Editing a minibinder against a DUF493 protein

The target is a DUF493 domain-containing protein from Flavobacteriales, possibly a single domain of it.

Target sequence: MVTKSSEIFYNNLKQSLDECHHWPTQYLFKFIVENTPNKRKQLMSIFDSKDVSVKEKISSNSKYISFSITKEVSSAESVIKTYKSVSKIEGIISL

The site spans helices, strands and loops of the target, including its C-terminal tail. The binder has 63 residues and meets the site mainly with its second and third helices.

Starting binder: SSEEEDIEIIIELAKEILRQLKKGGLPREEVNFKFISPTHGLPDEDLDKIEDAIFEILEEEDQ

This is the structural model for those sequences.
């Protein structure tokens, strides 16, 4: 993986987000991580708790948890910035 | 060529992505790119199906 392909991905994602949404909008982020307090803390530190609505779903064997985080976002750039910040969490899956 | 067919394609892609992650073959950021690209903009119901499929894959891998 090269830095150029990351830039190309985010540029294409920006265009697609702008085509699919009218800003500002309520945007649904979905993330899956290991079901541990540390991963919850890392993920939730990226979001200001007063501005989000959070739903959690625990996997059948309780080892994994999904967070469905709804937040008003004003632009595709804000969405992408959030995805970039979240991507640093080890083992995170972003939908 | 329906919405159901598209969801199955995304689930099969998820299986391949997660298998490659287990082998250490992809950087974490690339894994997320491969999931975000096909899933953004899908209705909540479709995202729920994909989420459940990913849980099953992850739990199967742990066994």
């Amino acid at each position: 993986m090269v830095t150029k392909s990351s830039e190309i991905f985010y540029n294409n994602l920006k265009q697609s987000l702008d085509e699919c949404h009218h800003w500002p909008t309520q945007y649904l982020f979905k993330f899956i991580v290991e079901n541990t307090p540390n991963k919850r803390k890392q993920l939730m530190s990226i979001f200001d708790s007063k501005d989000v609505s959070v739903k959690e779903k625990i996997s059948s064997n309780s080892k994994y948890i999904s967070f469905s985080i709804t937040k008003e976002v004003s632009s595709a750039e804000s969405v992408i910035k959030t995805y970039k910040s979240v991507s640093k969490i080890e083992g995170i899956i972003s939908l | 060529s329906s919405e159901e067919e598209d969801i199955e394609i995304i689930i099969e892609l998820a299986k391949e992505i997660l298998r490659q992650l287990k082998k250490g073959g992809l950087p974490r950021e690339e894994v997320n790119f491969k999931f975000i690209s096909p899933t953004h903009g899908l209705p909540d119901e479709d995202l729920d199906k994909i989420e459940d499929a990913i849980f099953e894959i992850l739990e199967e891998e742990d066994q």

All structures and effects here come from a structure prediction model and may not reflect real binding. Each mutant is made from and compared with the baseline, the best design so far. Target residues are labelled as such, and all others are the binder's.

1. F33→E. In helix 2, F33 rests against target S6, F9 and Y10. Binding-wise, the mutant is predicted to be improved. E33 keeps contact with target F9 and hydrogen-bonds to target S6, while N32 loses its bond to the backbone of target S94. A polar side chain may suit this spot beside a serine better than an aromatic ring. The mutant becomes the baseline.

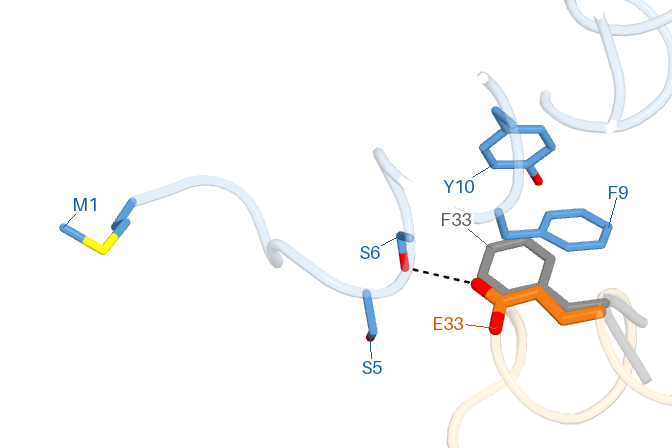
F33→E near target S6, F9 and Y10, with the old side chain gray, the new one orange and target residues blue. These views use one predicted model apiece and draw its polar contacts as dashes; only those that persist from model to model count as bonds in the text.

2. E12→K. In helix 1, E12 has no lasting contact with the target. The predicted effect on binding is neutral. K12 also stays clear, which probably explains why the charge reversal is tolerated, although D62 now touches target K63. The baseline stays.

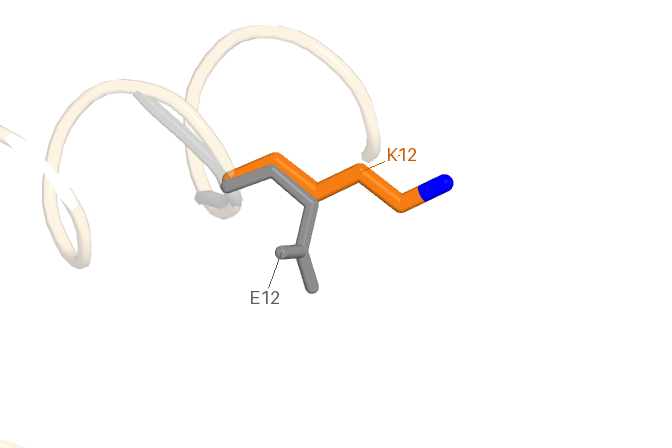
E12→K, with no target residue near enough to draw.

3. N32→Q/E33→V/L47→K. N32 grazes target S87, I92 and S94, E33 bonds to target S6, and L47 in helix 3 lies against target K30. This mutant is expected to bind about the same. Q32 hydrogen-bonds to the backbone of target I92 and S94, V33 meets target F9, Y10 and L13, and K47 remains on target K30. Contacts lost by I36, T39 and H40 may offset the gains. Nothing is kept.

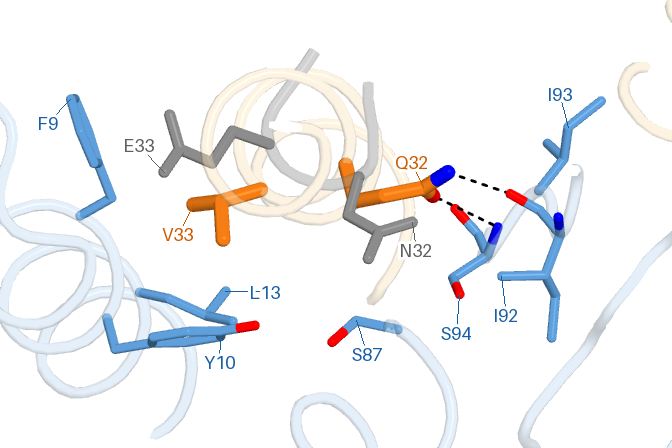
N32→Q/E33→V near target F9, Y10, I92 and S94.

4. E29→M/D44→E/F55→Q. E29 brushes target T3 and S6, D44 touches target L28, and F55 in helix 3 covers a patch including target I32, K57 and Y64. Modelled binding is unchanged. M29 stays marginal, E44 forms a salt bridge with target K55, and Q55 hydrogen-bonds to target S66 and the backbone of target K57. These polar links may compensate for the lost aromatic packing. The baseline stays.

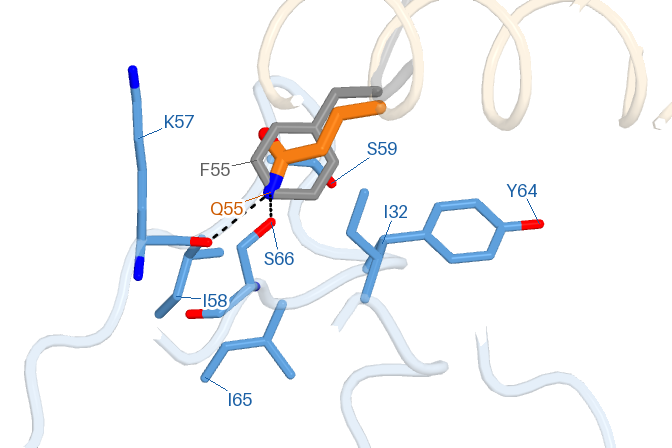
F55→Q near target I32, K57, Y64 and S66.

5. E33→V. E33 hydrogen-bonds to target S6 and leans on target F9. The predicted effect on binding is detrimental. V33 retains only target F9, while F35 leaves target L95 and D44 leaves target L28. Glutamate now beats both valine and phenylalanine, suggesting a preference for polarity or charge here. The companion edits in mutant 3 may have masked this cost. E33 stays.

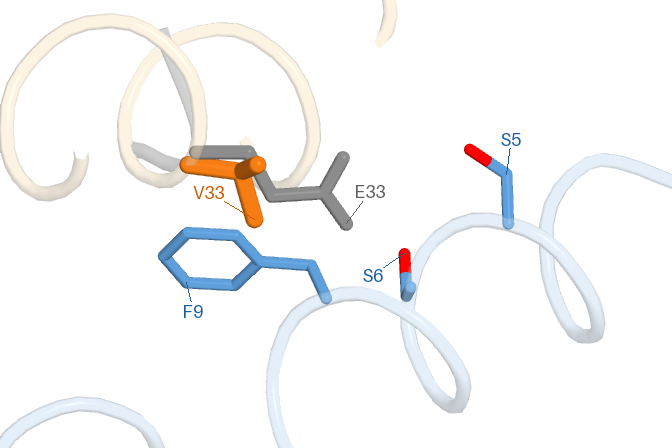
E33→V near target S5, S6 and F9.

6. R28→Y/E33→T/E59→N. R28 bonds to the backbone of target K88, and E33 to target S6. E59, late in helix 3, hydrogen-bonds along the target's S59–N61 loop. The mutant is expected to bind far worse. Y28 moves to target E90 and G91, T33 lacks the serine bond, and N59 bonds to target S60 and N61 but loses target S59 and Y64. Shortening and neutralizing both glutamates may be costly, though no edit is isolated. All are dropped.

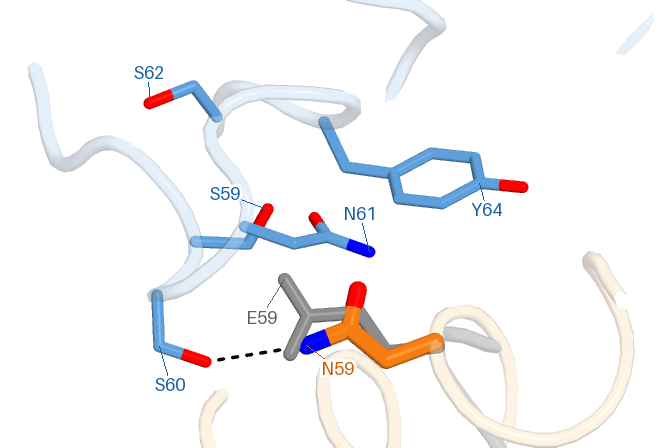
E59→N near target S59, S60, N61 and Y64.

7. R28→L/I54→L/F55→M. R28 contacts target K88, I54 sits among target I32, I93 and L95, and F55 covers the neighbouring strand patch. Binding-wise, the mutant is predicted to be impaired. L28 touches target I92, L54 loses target I93, and H40 loses its hydrogen bond to target S16. M55 keeps the ring's partners but may fit them less snugly. The cause is unresolved, and the baseline stays.

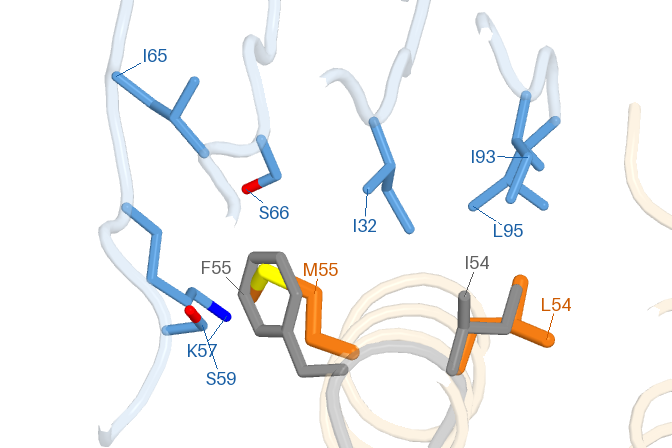
I54→L/F55→M near target I32, K57, I93 and L95.

8. S37→G/E51→V/I54→L. S37 grazes target F9, E51 in helix 3 forms salt bridges with target K30 and K57, and I54 contacts target I32, I93 and L95. The computed effect on binding is favorable. V51 nestles against target K30, I32 and S66, L54 keeps only target I32, and G37 stays marginal. D44 now pairs with target K30, and N32 regains its bond to target S94. A compact nonpolar residue may suit the strand surface better than a carboxylate that must shed water, but the edits share the credit. This is the new baseline.

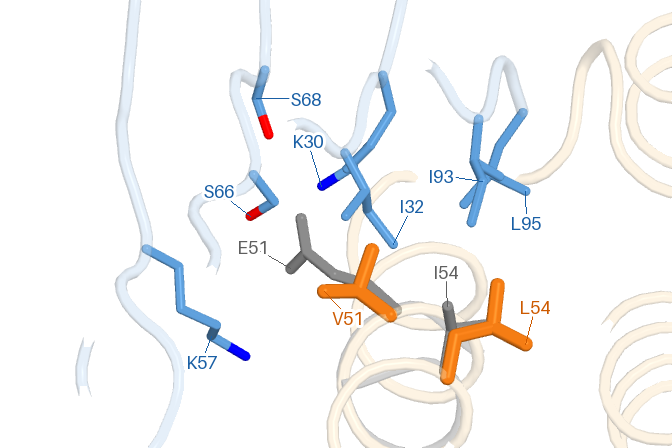
E51→V/I54→L near target K30, I32, K57 and S66.

9. L47→K. L47 lies against target L28 and K30. The mutant is expected to bind about as well as the baseline. K47 keeps only target K30, N32 loses its backbone bond, and E33 leaves target Y10. The hydrocarbon stem of lysine may partly stand in for leucine. L47 stays.

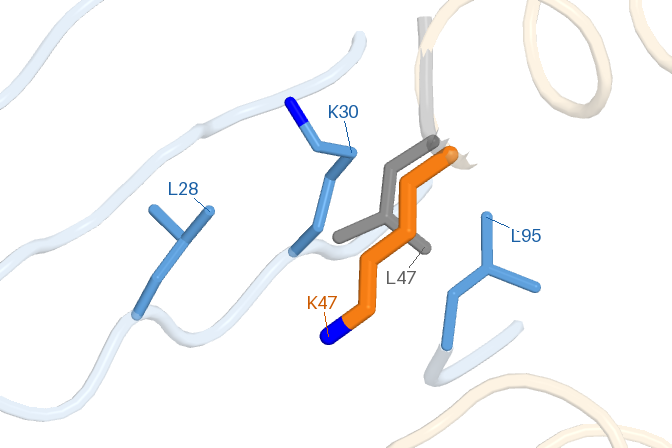
L47→K near target L28, K30 and L95.

10. E33→F/L58→W/E59→Y. E33 bonds to target S6, L58 rests on target Y64, and E59 bonds to the target's S59–N61 loop. Predicted binding is severely impaired. The binder adopts a different pose, in which none of the new residues holds a contact. The added aromatic bulk may not fit the original arrangement, though no single ring can be blamed. The baseline stays.

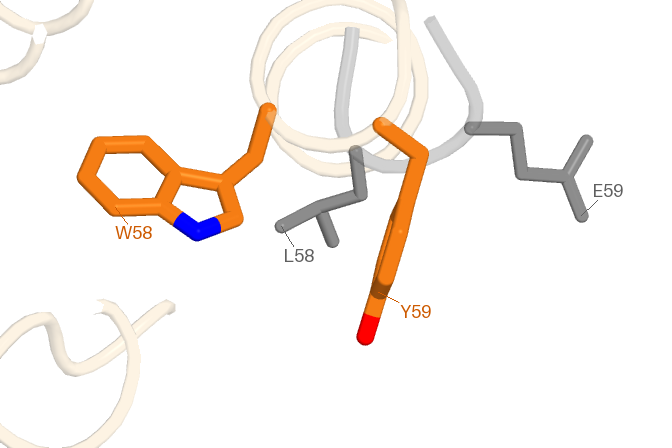
L58→W/E59→Y, with the old binder overlaid on the mutant's pose and no target residue near enough to draw.

11. I10→K/L18→Q/E29→N. In helix 1, I10 has no stable target contact and L18 skims target I93, while E29 in helix 2 skims target M1. The modelled effect on binding is neutral. The replacements remain peripheral, which probably explains the tolerance, and D62 picks up target Y64. None is carried forward.

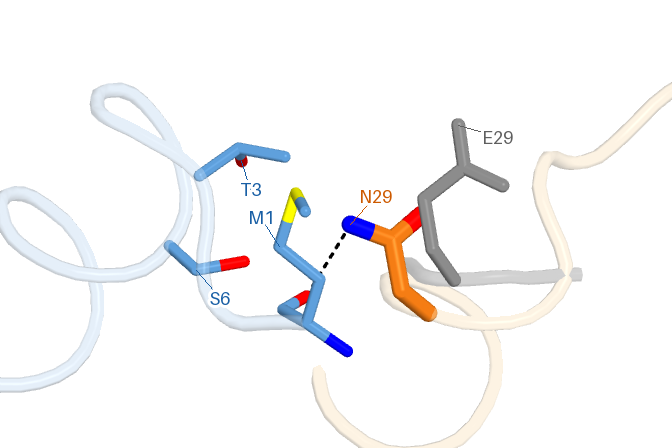
E29→N near target M1, T3 and S6.

12. E30→D/I36→D/L54→K. E30 hydrogen-bonds to target S5, I36 sits against target F9, Y83 and S94, and L54 touches target I32. The mutant is expected to bind far worse. It cannot be placed reliably on the target, so its contacts are unknown. Putting charges at the nonpolar positions 36 and 54 is a plausible cause, although neither is tested alone. The baseline stays.

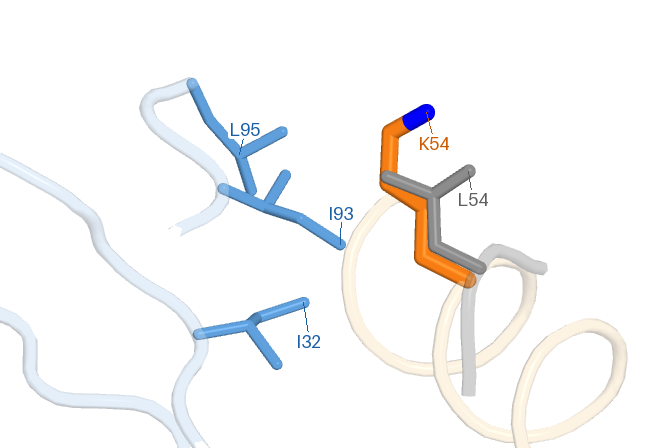
L54→K with target I32, I93 and L95.

13. H40→Q/L42→K/D44→N. In the loop after helix 2, H40 touches target L13 and L42 has no steady partner. D44 contacts target L28 and pairs with target K30. Binding-wise, the mutant is modelled as impaired. Q40 and K42 reach target C20 and H21, but N44 disengages and L47 leaves target L28. The new loop contacts apparently fail to repay these losses. Nothing is kept.

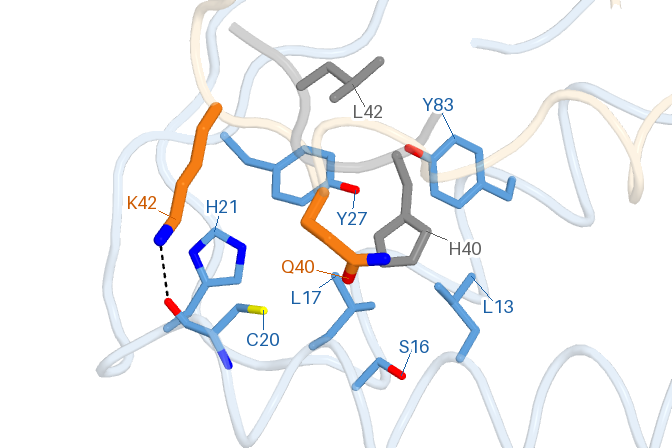
H40→Q/L42→K near target L13, L17, C20 and H21.

14. E29→H/D44→A/E59→Y. E29 grazes target M1, D44 forms a salt bridge with target K30, and E59 bonds to the target's S59–N61 loop. The predicted effect on binding is unfavorable. H29 and A44 make only glancing contact, and Y59 rests on target N61 without the hydrogen bonds. Lost polar links could contribute, but their effect cannot be separated here from that of H29. The baseline stays.

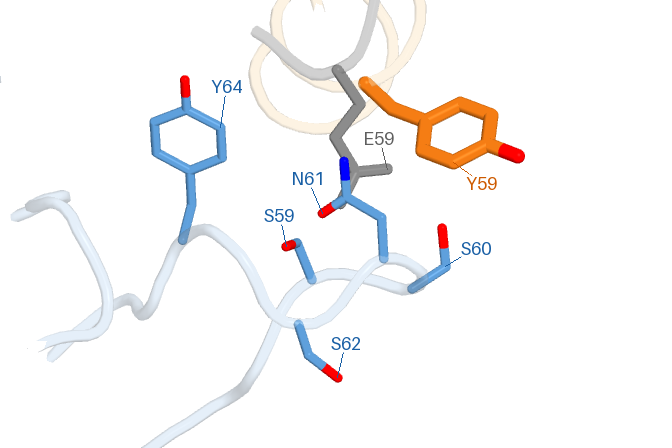
E59→Y near target S59, S60, N61 and Y64.

15. E33→I/F35→A/F55→M. E33 contacts target S6, F9 and Y10, F35 lies on target I93 and L95, and F55 covers the strand patch. The mutant is expected to bind more weakly. The pose shifts: I33 takes over target I93 and L95, A35 faces target M1 and F9, and M55 loses target K57 and I58. I36 also leaves target F9 and Y83. Rearranging the nonpolar face of helix 2 may turn it into a poorer fit. The edits are dropped.

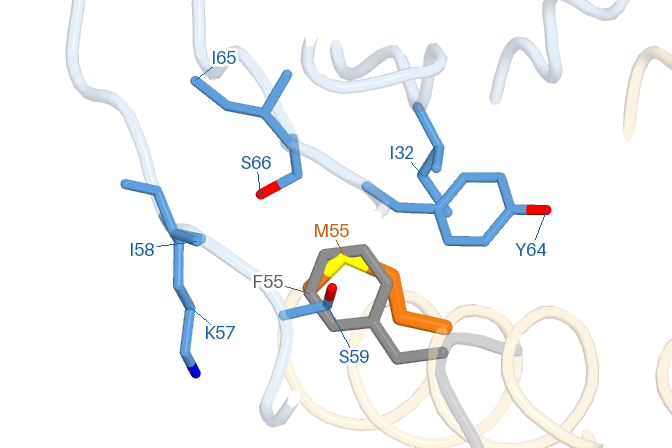
F55→M near target I32, K57, Y64 and S66.

16. V51→L/L58→W/E59→K. V51 touches target K30, I32 and S66, L58 touches target Y64, and E59 bonds to the target's S59–N61 loop. Computed binding is greatly impaired. L51 trades target K30 for target L95, W58 adds target I32 and I93, and K59 only skims the loop. N32 and E33 lose contacts too, so extra bulk and a reversed charge on helix 3 may disturb the wider fit. The baseline stays.

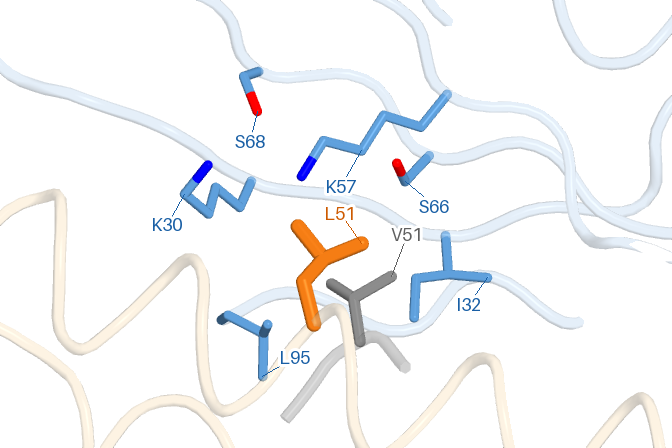
V51→L near target K30, I32, S66 and L95.

17. I17→T/D44→A/E59→Y. I17 in helix 1 has no lasting target contact, D44 pairs with target K30, and E59 bonds to the target's S59–N61 loop. The predicted effect on binding is favorable. T17 stays off the target, A44 grazes target L28 and K30, and Y59 rests on target N61. N32 switches its hydrogen bond from target S94 to target Y10, and E33 loses target S6. Mutant 14 shares the edits at 44 and 59 yet fares worse, which points to having T17 or retaining E29, but the contacts do not explain the difference. The mutant becomes the baseline.

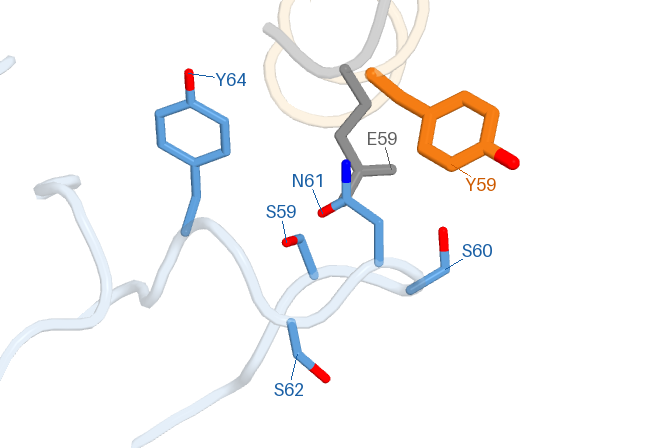
E59→Y near target S59, S60, N61 and Y64.

18. L47→K/D52→E/D62→S. Along helix 3, L47 touches target L28 and K30, D52 forms a salt bridge with target K57, and D62 touches target K63. The mutant is expected to bind much worse. The pose shifts, all the edited residues disengage, and V51 leaves target K30 and S66. Since L47→K alone is neutral on the previous baseline, the other edits or the combination are likelier causes. Nothing is kept.

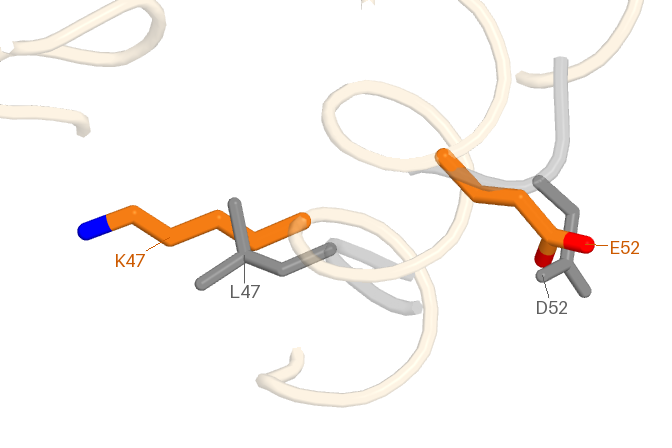
L47→K/D52→E, with the old binder overlaid on the mutant's pose and no target residue near enough to draw.

The best design is mutant 17, which inherits the edits of mutants 1 and 8 and so carries I17→T/F33→E/S37→G/D44→A/E51→V/I54→L/E59→Y. It is predicted to bind far better than the start, and its interface is modelled with confidence.

Final binder: SSEEEDIEIIIELAKETLRQLKKGGLPREEVNEKFIGPTHGLPAEDLDKIVDALFEILYEEDQ

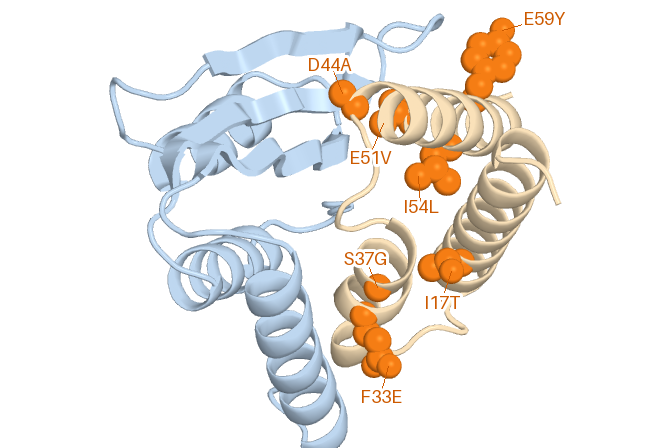
The whole final complex, with the target pale blue, the binder pale orange and side chains that differ from the start as orange spheres.

For this target, the predictions favor a nonpolar core shared between two helices. On helix 2, F35 and I36 cover target F9, Y83 and the target's I93–L95 tail. On helix 3, a compact V51, an aliphatic L54 and an aromatic F55 gather around target I32, with L58 on target Y64. These preferences rest on contacts and combined edits, and glutamine at 55 is tolerated in one combination.

Around that core, the predictions favor polar side chains. Glutamate at 33 beats phenylalanine and valine in single edits, although its bond to target S6 is absent from the final model. N32 and H40 hydrogen-bond to target Y10 and S16, and the acidic D48 and D52 pair with target K30 and K57. The acids at 44, 51 and 59 can be given up alongside suitable companion edits. The combinations to avoid are those that put charge at 36 and 54, enlarge 58 to tryptophan while replacing E59, strip the rings from both 35 and 55, or alter 47, 52 and 62 together.